# Mutating a nanobody against the UPF0178 protein Bcer98_3021

The nanobody in this study covered a largely helical surface of Bcer98_3021, a UPF0178 protein from Bacillus cytotoxicus. That surface comprised a cluster of acidic side chains, a nonpolar patch of leucines and glycines, and a helix bearing tyrosines and basic residues.

Target sequence: MQNISKILVDADACPVKDEIVQIGTKFHVEILFVASYAHRSRKQQGNWIYVDSEQDEVDFYIYKHAKATDLVITQDMGLAGLLVKKGVYVLSPRGKFVTDEQMDTILYSRYVSAKLRRQGTYTKGPKSFSKQDRQSFLTSLEKILSNYKGIL

Starting nanobody sequence: EVQLVESGGGVVQPGGSLRLSCAASGFTLGRYSMYWYRQAAGIERELIAYIYRRIAAGYVDSVKGRFTISRDNSENTMYLQMNSLRAEDTGLYYCARDGGGAGGSSREFGNPDHWGQGTLVTVSS

Backbone model:
């Protein structure tokens, strides 16, 4: 059996912060929100780590500190691709679990979609973050944490 | 004007090595995610290696352990060291710049906006 040691959150523009606190508290998993000082808020739940606002500092922190027993929440697929190569679990804010086997397909699909748009062929862009995305995230996070026994 | 110029392609026997270069002008290469793509005849370009921002490099499984991407920011140049070359590595090799720009904001990885013209690699006995 495998335990999730902590959750690291790429908190810049993360739409599910409250849900992460709710579920992580329920399962007694340490949660660290990582953000730049430029995105500091006066009213924030959970444990926050602020890094310099210089280029890539949030991504640097997450990549450096994430271990194979950790879960990272991010929608940045470049960061996700590096993390899955380290054996880190990755969940998107829309509830998609990201695996190493999927990364080549994901990156190819993004390349093709962008190429089609530049050629004038319509493809749908990302939908707005919806209530159903929020529920999908809650369900996926809860399932991941309930499948792993916590050792506190 | 943004330009990318690949060089270092050629004919090599299986098991051999080549080092490709991608010289950049009109932008600071070290501030961008950068890519190597490969295109075999009749096939769409495929990503094979990348440098994600200032963080780390990634590789597709077919080249992992054989290819090494790197860059020299003082020369504004990216490299691809290719070892243990195989016949299936034959193709036109492109460097590309991420379309997200410099500055580190949220950008969609995998969407190149500028390409070189390519350098041909032929691996044959």
């Amino acid at each position: 059996m495998q335990n999730i040691s902590k959750i690291l959150v790429d908190a810049d523009a993360c739409p599910v912060k409250d849900e992460i606190v709710q579920i992580g508290t329920k399962f007694h998993v340490e949660i660290l929100f990582v953000a730049s000082y430029a995105h500091r808020s006066r009213k924030q739940q959970g444990n926050w780590i602020y890094v310099d606002s210089e280029q890539d500092e949030v991504d640097f922190y997450i990549y450096k500190h994430a271990k194979a027993t950790d879960l990272v929440i991010t929608q940045d697929m470049g960061l996700a691709g590096l993390l899955v190569k380290k054996g880190v679990y990755v969940l998107s804010p829309r509830g998609k679990f990201v695996t190493d086997e999927q990364m080549d397909t994901i990156l190819y699909s993004r390349y093709v979609s962008a190429k089609l748009r530049r050629q004038g062929t319509y493809t749908k862009g990302p939908k707005s973050f919806s209530k159903q995305d929020r529920q999908s995230f809650l369900t996926s996070l809860e399932k991941i944490l309930s499948n792993y026994k916590g050792i506190l | 004007e943004v330009q990318l110029v690949e060089s270092g392609g050629g004919v090599v026997q299986p098991g051999g090595s080549l080092r490709l270069s991608c010289a950049a002008s009109g932008f600071t290469l070290g501030r961008y995610s950068m890519y190597w793509y490969r295109q075999a005849a009749g096939i769409e370009r495929e990503l094979i290696a990348y440098i994600y921002r200032r963080i780390a490099a990634g590789y597709v499984d077919s080249v992992k352990g054989r290819f090494t991407i790197s860059r020299d920011n003082s020369e504004n140049t990216m490299y691809l060291q290719m070892n243990s070359l195989r016949a299936e590595d034959t193709g036109l090799y492109y460097c590309a710049r991420d379309g997200g720009g410099a500055g580190g904001s949220s950008r969609e990885f995998g969407n190149p906006d500028h390409w070189g013209q390519g350098t041909l690699v032929t691996v044959s006995s």

All structures and binding changes described here were computed, and none was measured. Residues are numbered sequentially along each chain, not by an antibody scheme. Each round mutated the best binder so far, called the reference, and compared the variant with it.

## Round 1: alanine 56 to glycine

In the alanine 56 to glycine variant, predicted recognition of the target improved over the starting design. In the binder's CDR2 loop, Ala56 had rested against target Tyr63 and Leu82, whereas glycine only grazed Leu82. Lost contact does not explain a gain, although glycine may have let the backbone settle more comfortably. This variant became the reference.

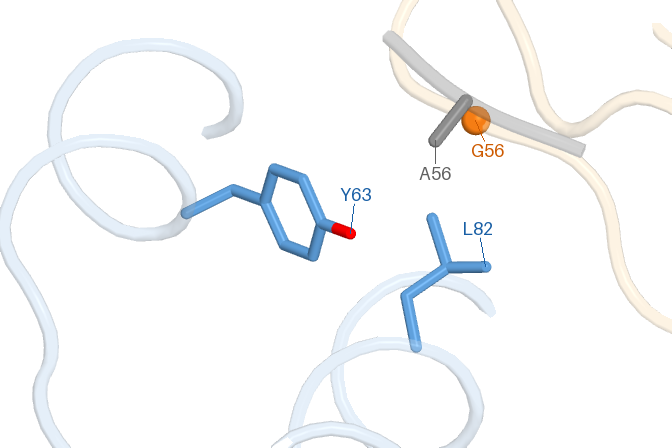
Alanine 56 to glycine, with the old side chain in gray, the new residue in orange, and target Tyr63 and Leu82 in blue. These views use one predicted model apiece and draw its polar contacts as dashes; the text counts only contacts that most of the models share.

## Round 2: glycine 103 to phenylalanine

According to the prediction, glycine 103 to phenylalanine made the binder no better or worse at holding the target. This CDR3 position had only brushed target Gln55, and the new ring lay against both Gln55 and Asp56. Such polar partners probably offered an aromatic group little reward. Glycine was retained.

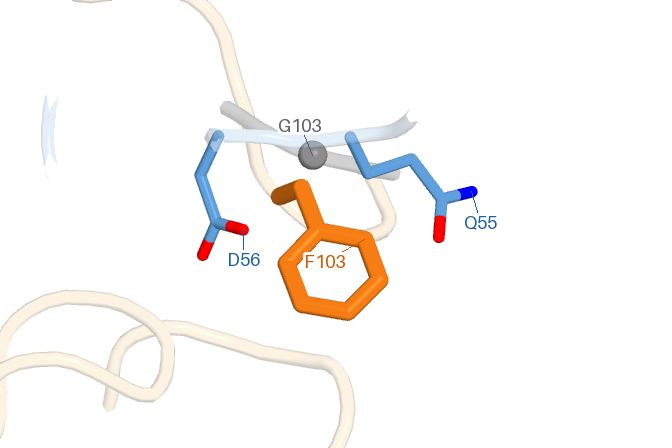
Glycine 103 to phenylalanine, beside target Gln55 and Asp56.

## Round 3: glutamate 108 to aspartate

Once glutamate 108 was mutated to aspartate, the modelled binder held the target much as before. In CDR3, Glu108 had made glancing contact with target Arg110 and Arg117, and the shorter acid just reached Arg110. Neither side chain was firmly engaged, and the reference stood.

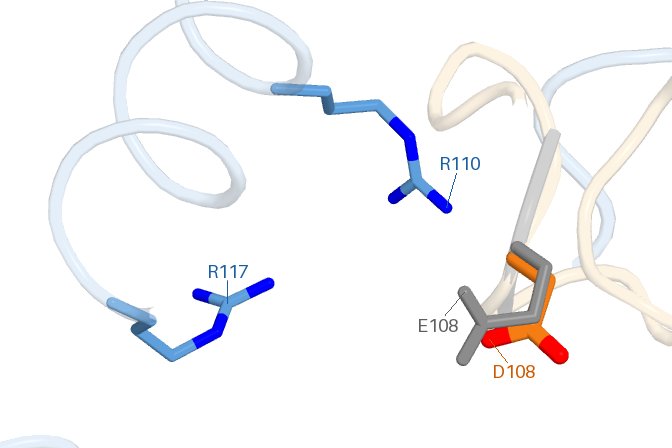
Glutamate 108 to aspartate, with target Arg110 and Arg117.

## Round 4: glycine 30 to aspartate, glutamate 108 to aspartate

One would expect the variant combining glycine 30 to aspartate with glutamate 108 to aspartate to bind about as tightly as the reference. Position 30, in CDR1, had no lasting target contact in either form. Binder Asp108 formed a salt bridge with target Arg110, but binder Arg53 and Arg54 lost bridges to the acidic cluster, perhaps offsetting it. Neither mutation was kept.

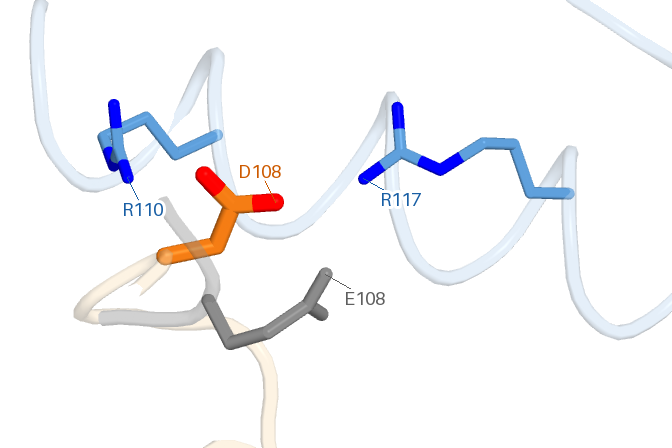
Glutamate 108 to aspartate in the double mutant, with target Arg110 and Arg117.

## Round 5: tyrosine 52 to leucine

In the tyrosine 52 to leucine variant, predicted recognition was far poorer than in the reference. Tyr52 of CDR2 had hydrogen-bonded to target Asp76 while nestling against Gly78, Leu79 and Leu82. The variant could not be placed reliably on the target, suggesting that this junction of acidic and nonpolar surface suited a ring with a polar tip. Tyrosine stayed.

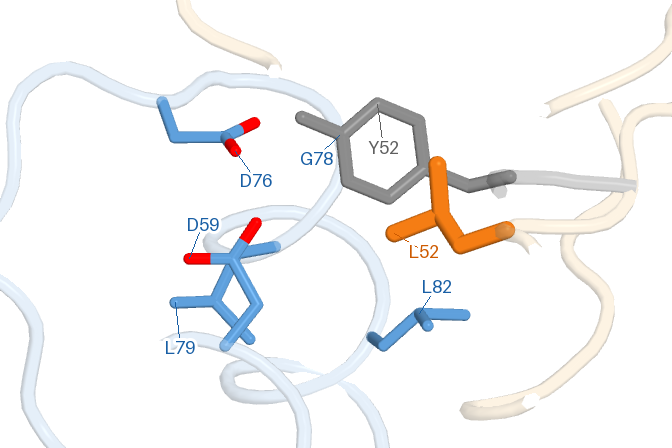
Tyrosine 52 to leucine, among target Asp59, Asp76, Gly78, Leu79 and Leu82.

## Round 6: tyrosine 52 to serine, arginine 107 to glutamine

According to the prediction, tyrosine 52 to serine with arginine 107 to glutamine made the binder far worse at holding the target. No dependable binding arrangement emerged, and the pair was dropped. Serine kept a hydroxyl but lacked tyrosine's reach and packing surface. Arg107 of CDR3 had bonded to target Arg110 through its backbone, so the missing ring was the likelier cause, although the glutamine was not tested alone.

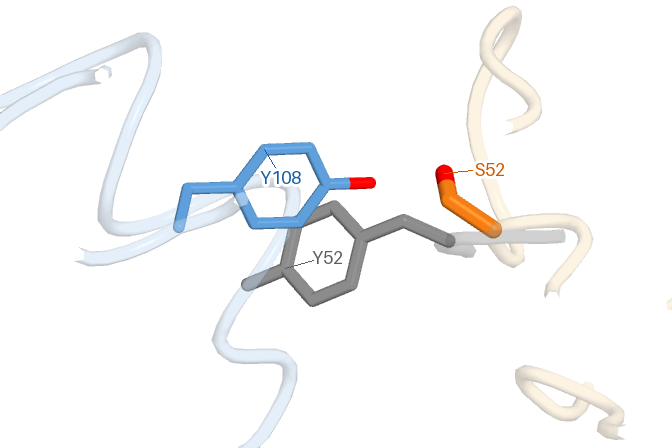
Tyrosine 52 to serine, with the old binder laid onto the new pose and target Tyr108 shown.

## Round 7: phenylalanine 109 to isoleucine

Once phenylalanine 109 was mutated to isoleucine, the binder was predicted to bind more loosely. Both CDR3 residues lay against target Met77, Gly78 and Leu107, but isoleucine lost the backbone hydrogen bond to target Arg110. Its branching near the main chain may have displaced the loop. Framework Glu44 also lost contact with target Tyr111. Phenylalanine was retained.

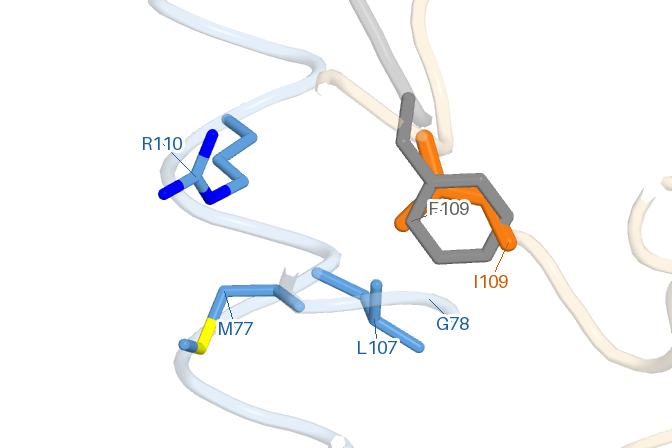
Phenylalanine 109 to isoleucine, with target Met77, Gly78, Leu107 and Arg110.

## Round 8: serine 105 to arginine

One would expect the serine 105 to arginine variant to bind slightly more tightly than the reference. Ser105 of CDR3 had no stable partner, whereas arginine formed salt bridges with target Asp10, Asp12 and Asp59. A long, positive side chain complemented this cluster, though the cost of stripping water from the charges may have limited the gain. The variant became the reference.

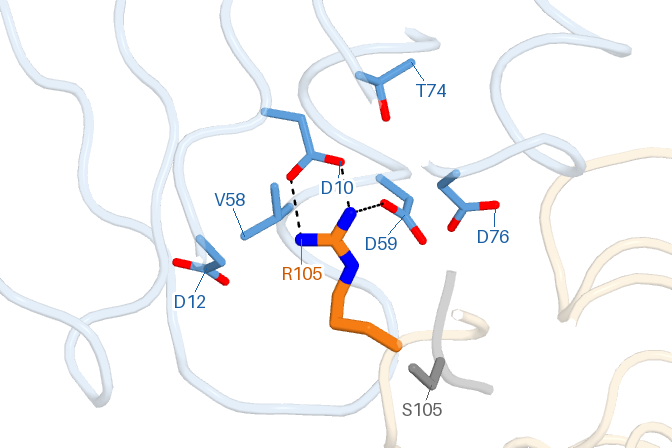
Serine 105 to arginine near target Asp10, Asp12, Asp59 and Asp76, with the old binder laid onto the new pose.

## Round 9: asparagine 111 to lysine

In the asparagine 111 to lysine variant, computed recognition about equalled that of the reference. Asn111 of CDR3 had touched target Ala114 and hydrogen-bonded to Arg118. Lysine exchanged that bond for packing against target Arg110, while bringing positive charge near Arg110 and Arg117. Gains and penalties may have cancelled, and asparagine stayed.

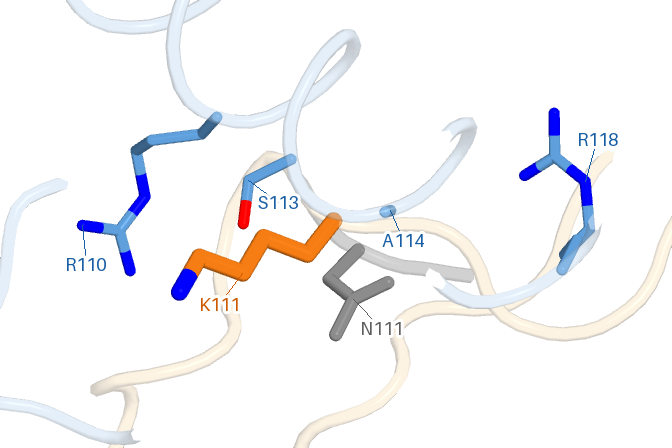
Asparagine 111 to lysine, with target Arg110, Ala114 and Arg118.

## Round 10: alanine 57 to threonine, glycine 58 to asparagine, glutamate 108 to aspartate

According to the prediction, alanine 57 to threonine, glycine 58 to asparagine and glutamate 108 to aspartate together made the binder better at holding the target. The two CDR2 positions had scarcely engaged it. Now the Thr57 backbone hydrogen-bonded to target Lys85, Asn58 bonded to the backbone of target Gly81, and binder Tyr50 bonded to that of target Gly78.

In CDR3, Asp108 kept the salt bridge that glutamate had by then formed with target Arg117 and added one to Arg110. No mutation could be credited individually, and all three entered the reference.

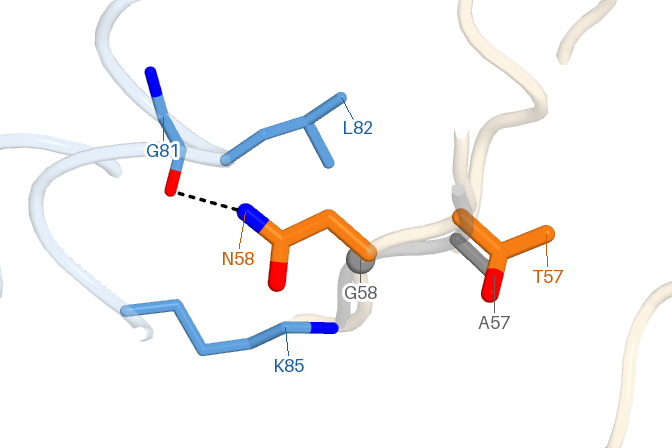
Glycine 58 to asparagine and alanine 57 to threonine, with target Gly81, Leu82 and Lys85.

## Round 11: glycine 103 to aspartate

Once glycine 103 was mutated to aspartate, the modelled binder bound slightly more tightly. Both residues merely skimmed target Gln55, so the contacts did not explain the difference. Asp103 was carried forward.

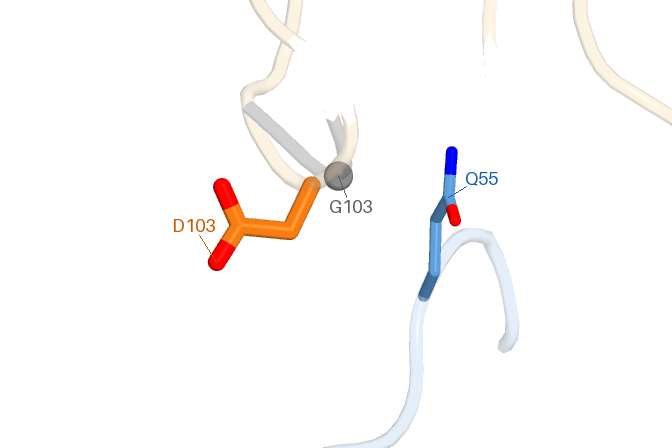
Glycine 103 to aspartate, beside target Gln55.

## Round 12: arginine 54 to histidine, threonine 57 to glutamine

One would expect the variant with arginine 54 to histidine and threonine 57 to glutamine to bind more tightly than the reference. Arg54 of CDR2 had bonded to target Gln55 and Asp56. Histidine instead hydrogen-bonded to target Glu57 and leaned on Phe60, while binder Arg53 moved a salt bridge from target Asp56 to Glu57. Binder Gln57 preserved the backbone bond to target Lys85. The compact, polar ring may have seated the loop better, but its effect was not isolated. Both mutations were kept.

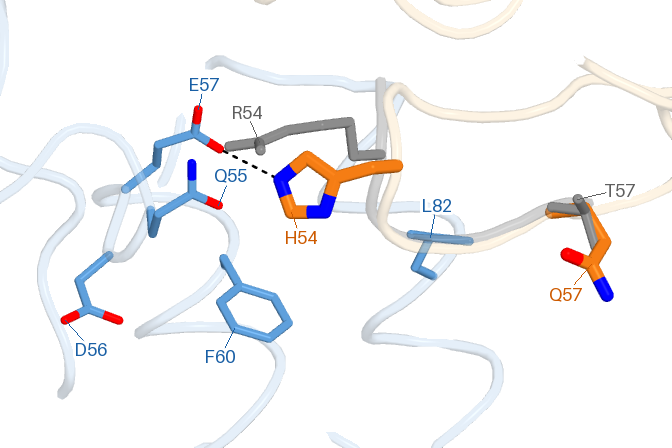
Arginine 54 to histidine and threonine 57 to glutamine, with target Gln55, Asp56, Glu57, Phe60 and Leu82.

## Round 13: arginine 105 to serine

In the arginine 105 to serine variant, predicted recognition was far poorer than in the reference. Binder Arg105 had by now bridged target Asp10, Asp59 and Asp76, and serine engaged none of them. The large loss contrasted with the slight gain in round 8, suggesting that the interface had come to depend on this arginine. It was retained.

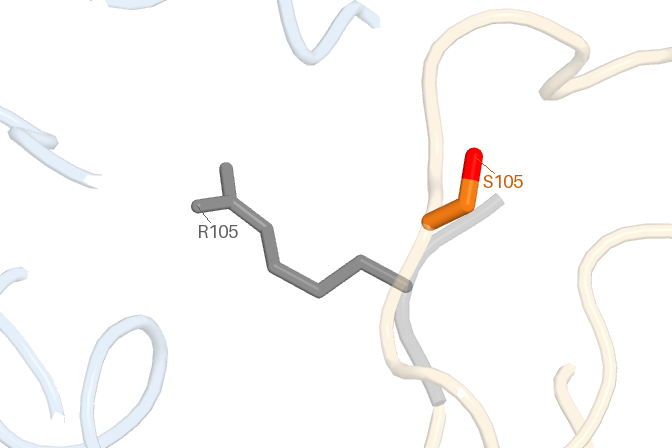
Arginine 105 to serine, with the old binder laid onto the new pose and no target residue near enough to draw.

## Round 14: phenylalanine 109 to tyrosine

According to the prediction, phenylalanine 109 to tyrosine made the binder far worse at holding the target. Tyrosine kept the backbone bond to target Arg110 but left Leu107, lying against Met77, Gly78 and Arg110. Framework Glu44 also lost its packing with target Tyr108 and Tyr111. The site probably could not accommodate the added hydroxyl, and phenylalanine stayed.

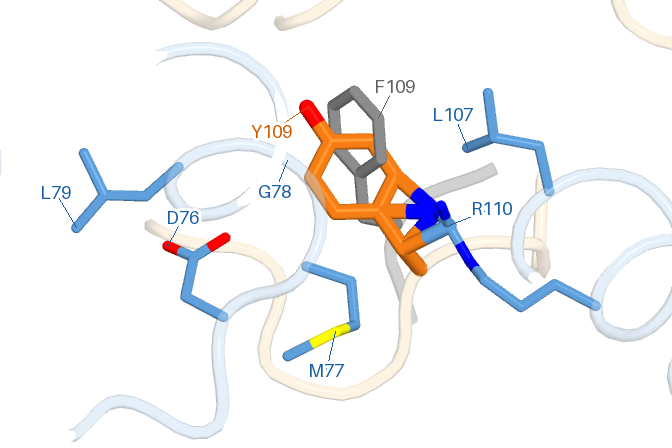
Phenylalanine 109 to tyrosine, among target Asp76, Met77, Gly78, Leu107 and Arg110.

## Round 15: histidine 54 to leucine, glycine 56 to phenylalanine

Once histidine 54 to leucine and glycine 56 to phenylalanine were introduced, predicted binding became far looser. The variant had no reliable placement. Leucine could not reproduce histidine's hydrogen bond to target Glu57, and phenylalanine may have crowded target Leu82 at a position where even alanine had trailed glycine. Either could have been responsible, and both were discarded.

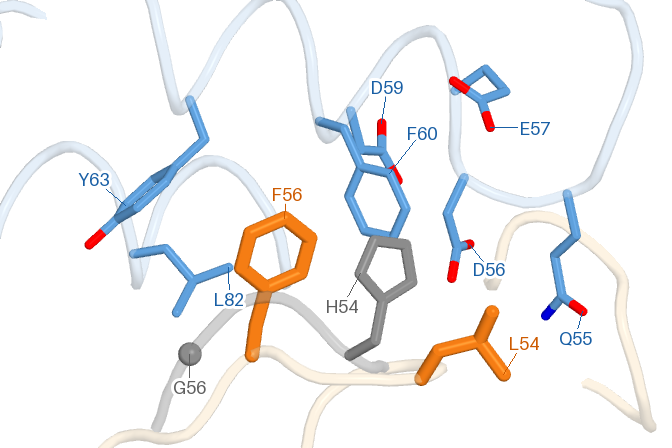
Histidine 54 to leucine and glycine 56 to phenylalanine, with target Glu57, Phe60, Tyr63 and Leu82.

## Round 16: glutamine 57 to tryptophan, asparagine 58 to leucine, arginine 105 to tyrosine

One would expect the variant with glutamine 57 to tryptophan, asparagine 58 to leucine and arginine 105 to tyrosine to bind far more weakly than the reference. Its position on the target was uncertain. The replaced residues had bonded to target Lys85, Gly81 and the acidic cluster, respectively. Losing the arginine may have sufficed, given round 13, but the hydrophobic CDR2 replacements could also have contributed. The reference stood.

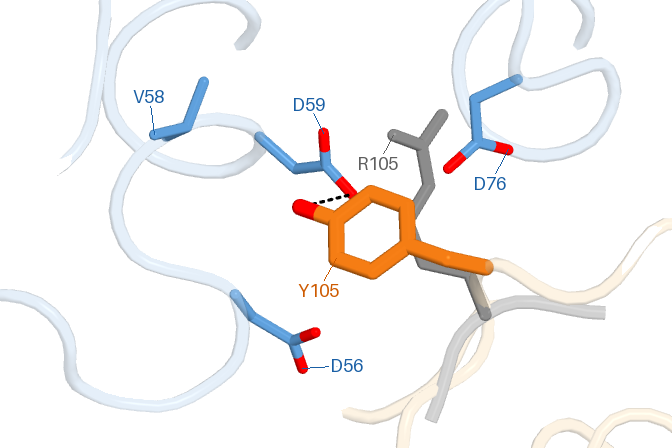
Arginine 105 to tyrosine near target Asp56, Val58, Asp59 and Asp76, with the old binder laid onto the new pose.

## Round 17: histidine 54 to threonine, aspartate 103 to asparagine, asparagine 111 to phenylalanine

With histidine 54 to threonine, aspartate 103 to asparagine and asparagine 111 to phenylalanine, computed recognition was poorer than in the reference. Binder Thr54 bonded to target Asp56, abandoning Glu57 and Phe60, and binder position 103 lost a faint contact with target Glu57. Binder Phe111 still touched target Ala114 but lacked asparagine's bond to the Arg110 backbone. Binder Arg105 also lost its bridge to target Asp10. The effects could not be separated, and none of the mutations was kept.

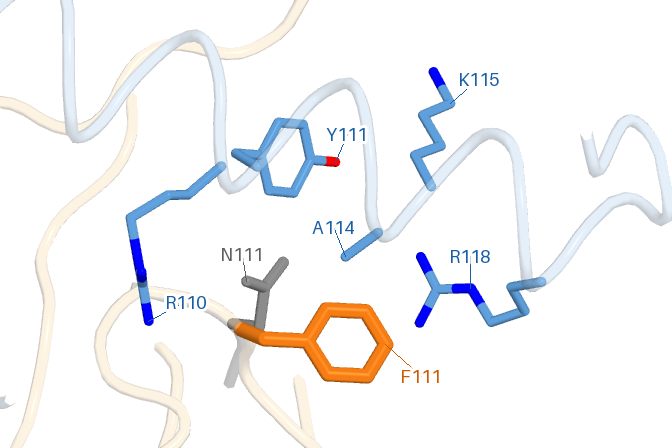
Asparagine 111 to phenylalanine, with target Arg110, Tyr111, Ala114, Lys115 and Arg118.

## Round 18: glycine 30 to aspartate

According to the prediction, glycine 30 to aspartate alone made the binder no better or worse at holding the target. As in round 4, neither residue made persistent contact, so the new charge apparently had little to act on. Glycine remained.

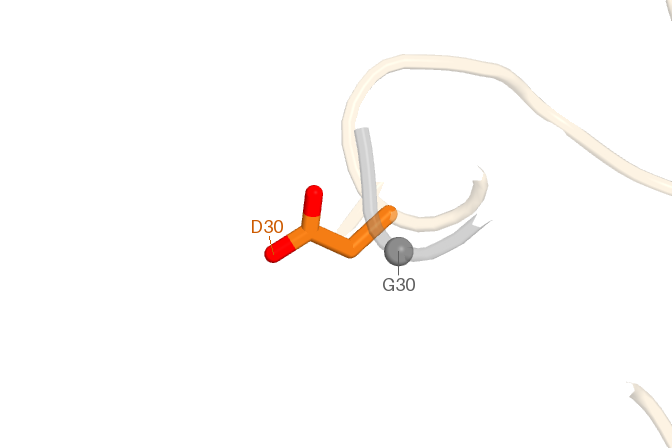
Glycine 30 to aspartate, with no target residue near enough to draw.

## Round 19: arginine 105 to glycine

Once arginine 105 was mutated to glycine, the modelled binder bound far more loosely. The position lost its salt bridges to target Asp10, Asp59 and Asp76, while binder Tyr50 and Tyr52 lost packing with target Gly78 and Asp59, respectively. As with serine, removing the long cation appeared to release an anchor. The reference was unchanged.

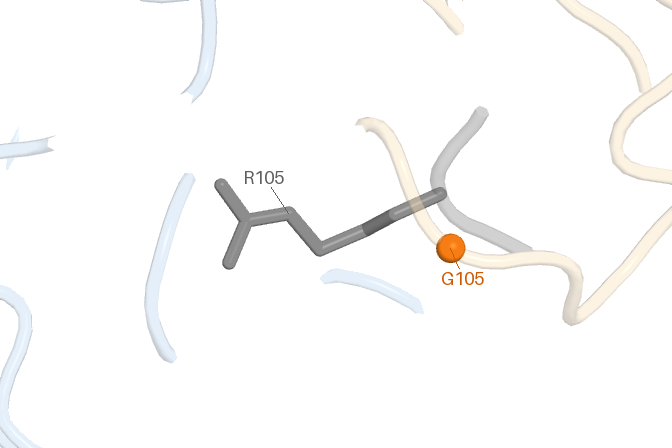
Arginine 105 to glycine, with the old binder laid onto the new pose and no target residue near enough to draw.

## The resulting design

The best design overall was the reference from round 12, with a confidently modelled interface and far better predicted binding than the start. It carried Gly56, Arg105, Asn58, Asp108, Asp103, His54 and Gln57.

Final nanobody sequence: EVQLVESGGGVVQPGGSLRLSCAASGFTLGRYSMYWYRQAAGIERELIAYIYRHIGQNYVDSVKGRFTISRDNSENTMYLQMNSLRAEDTGLYYCARDGGGADGRSRDFGNPDHWGQGTLVTVSS

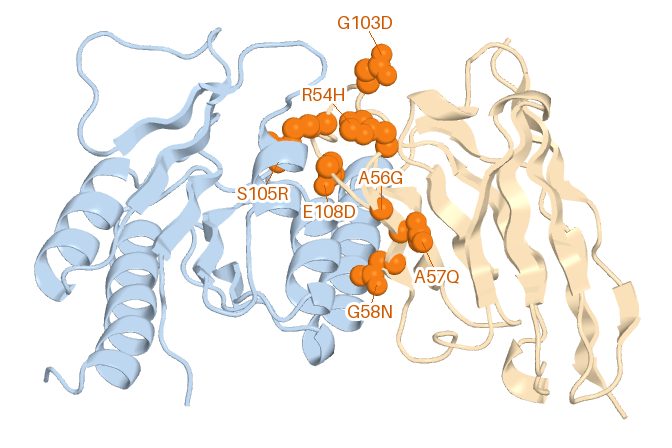
The final complex, with the target in pale blue, the binder in pale orange, and side chains that differ from the start as orange spheres.

The predictions favored a binder built around tyrosine at 52, spanning target Asp76 and the neighboring leucines; arginine at 105, reaching the acidic cluster; and phenylalanine at 109, against target Gly78 and Leu107. Glycine was preferred at binder position 56 and, slightly, aspartate at 103. Within combinations, the predictions also favored histidine at 54 beside target Glu57 and Phe60, polar residues at 57 and 58 near target Lys85 and Gly81, and aspartate at 108 facing target Arg110 and Arg117.

The mutations to avoid were those that removed the ring at 52 or the long, positive side chain at 105, replaced phenylalanine 109 with isoleucine or tyrosine, or, less certainly, put bulky hydrophobic residues at 54 and 56 to 58.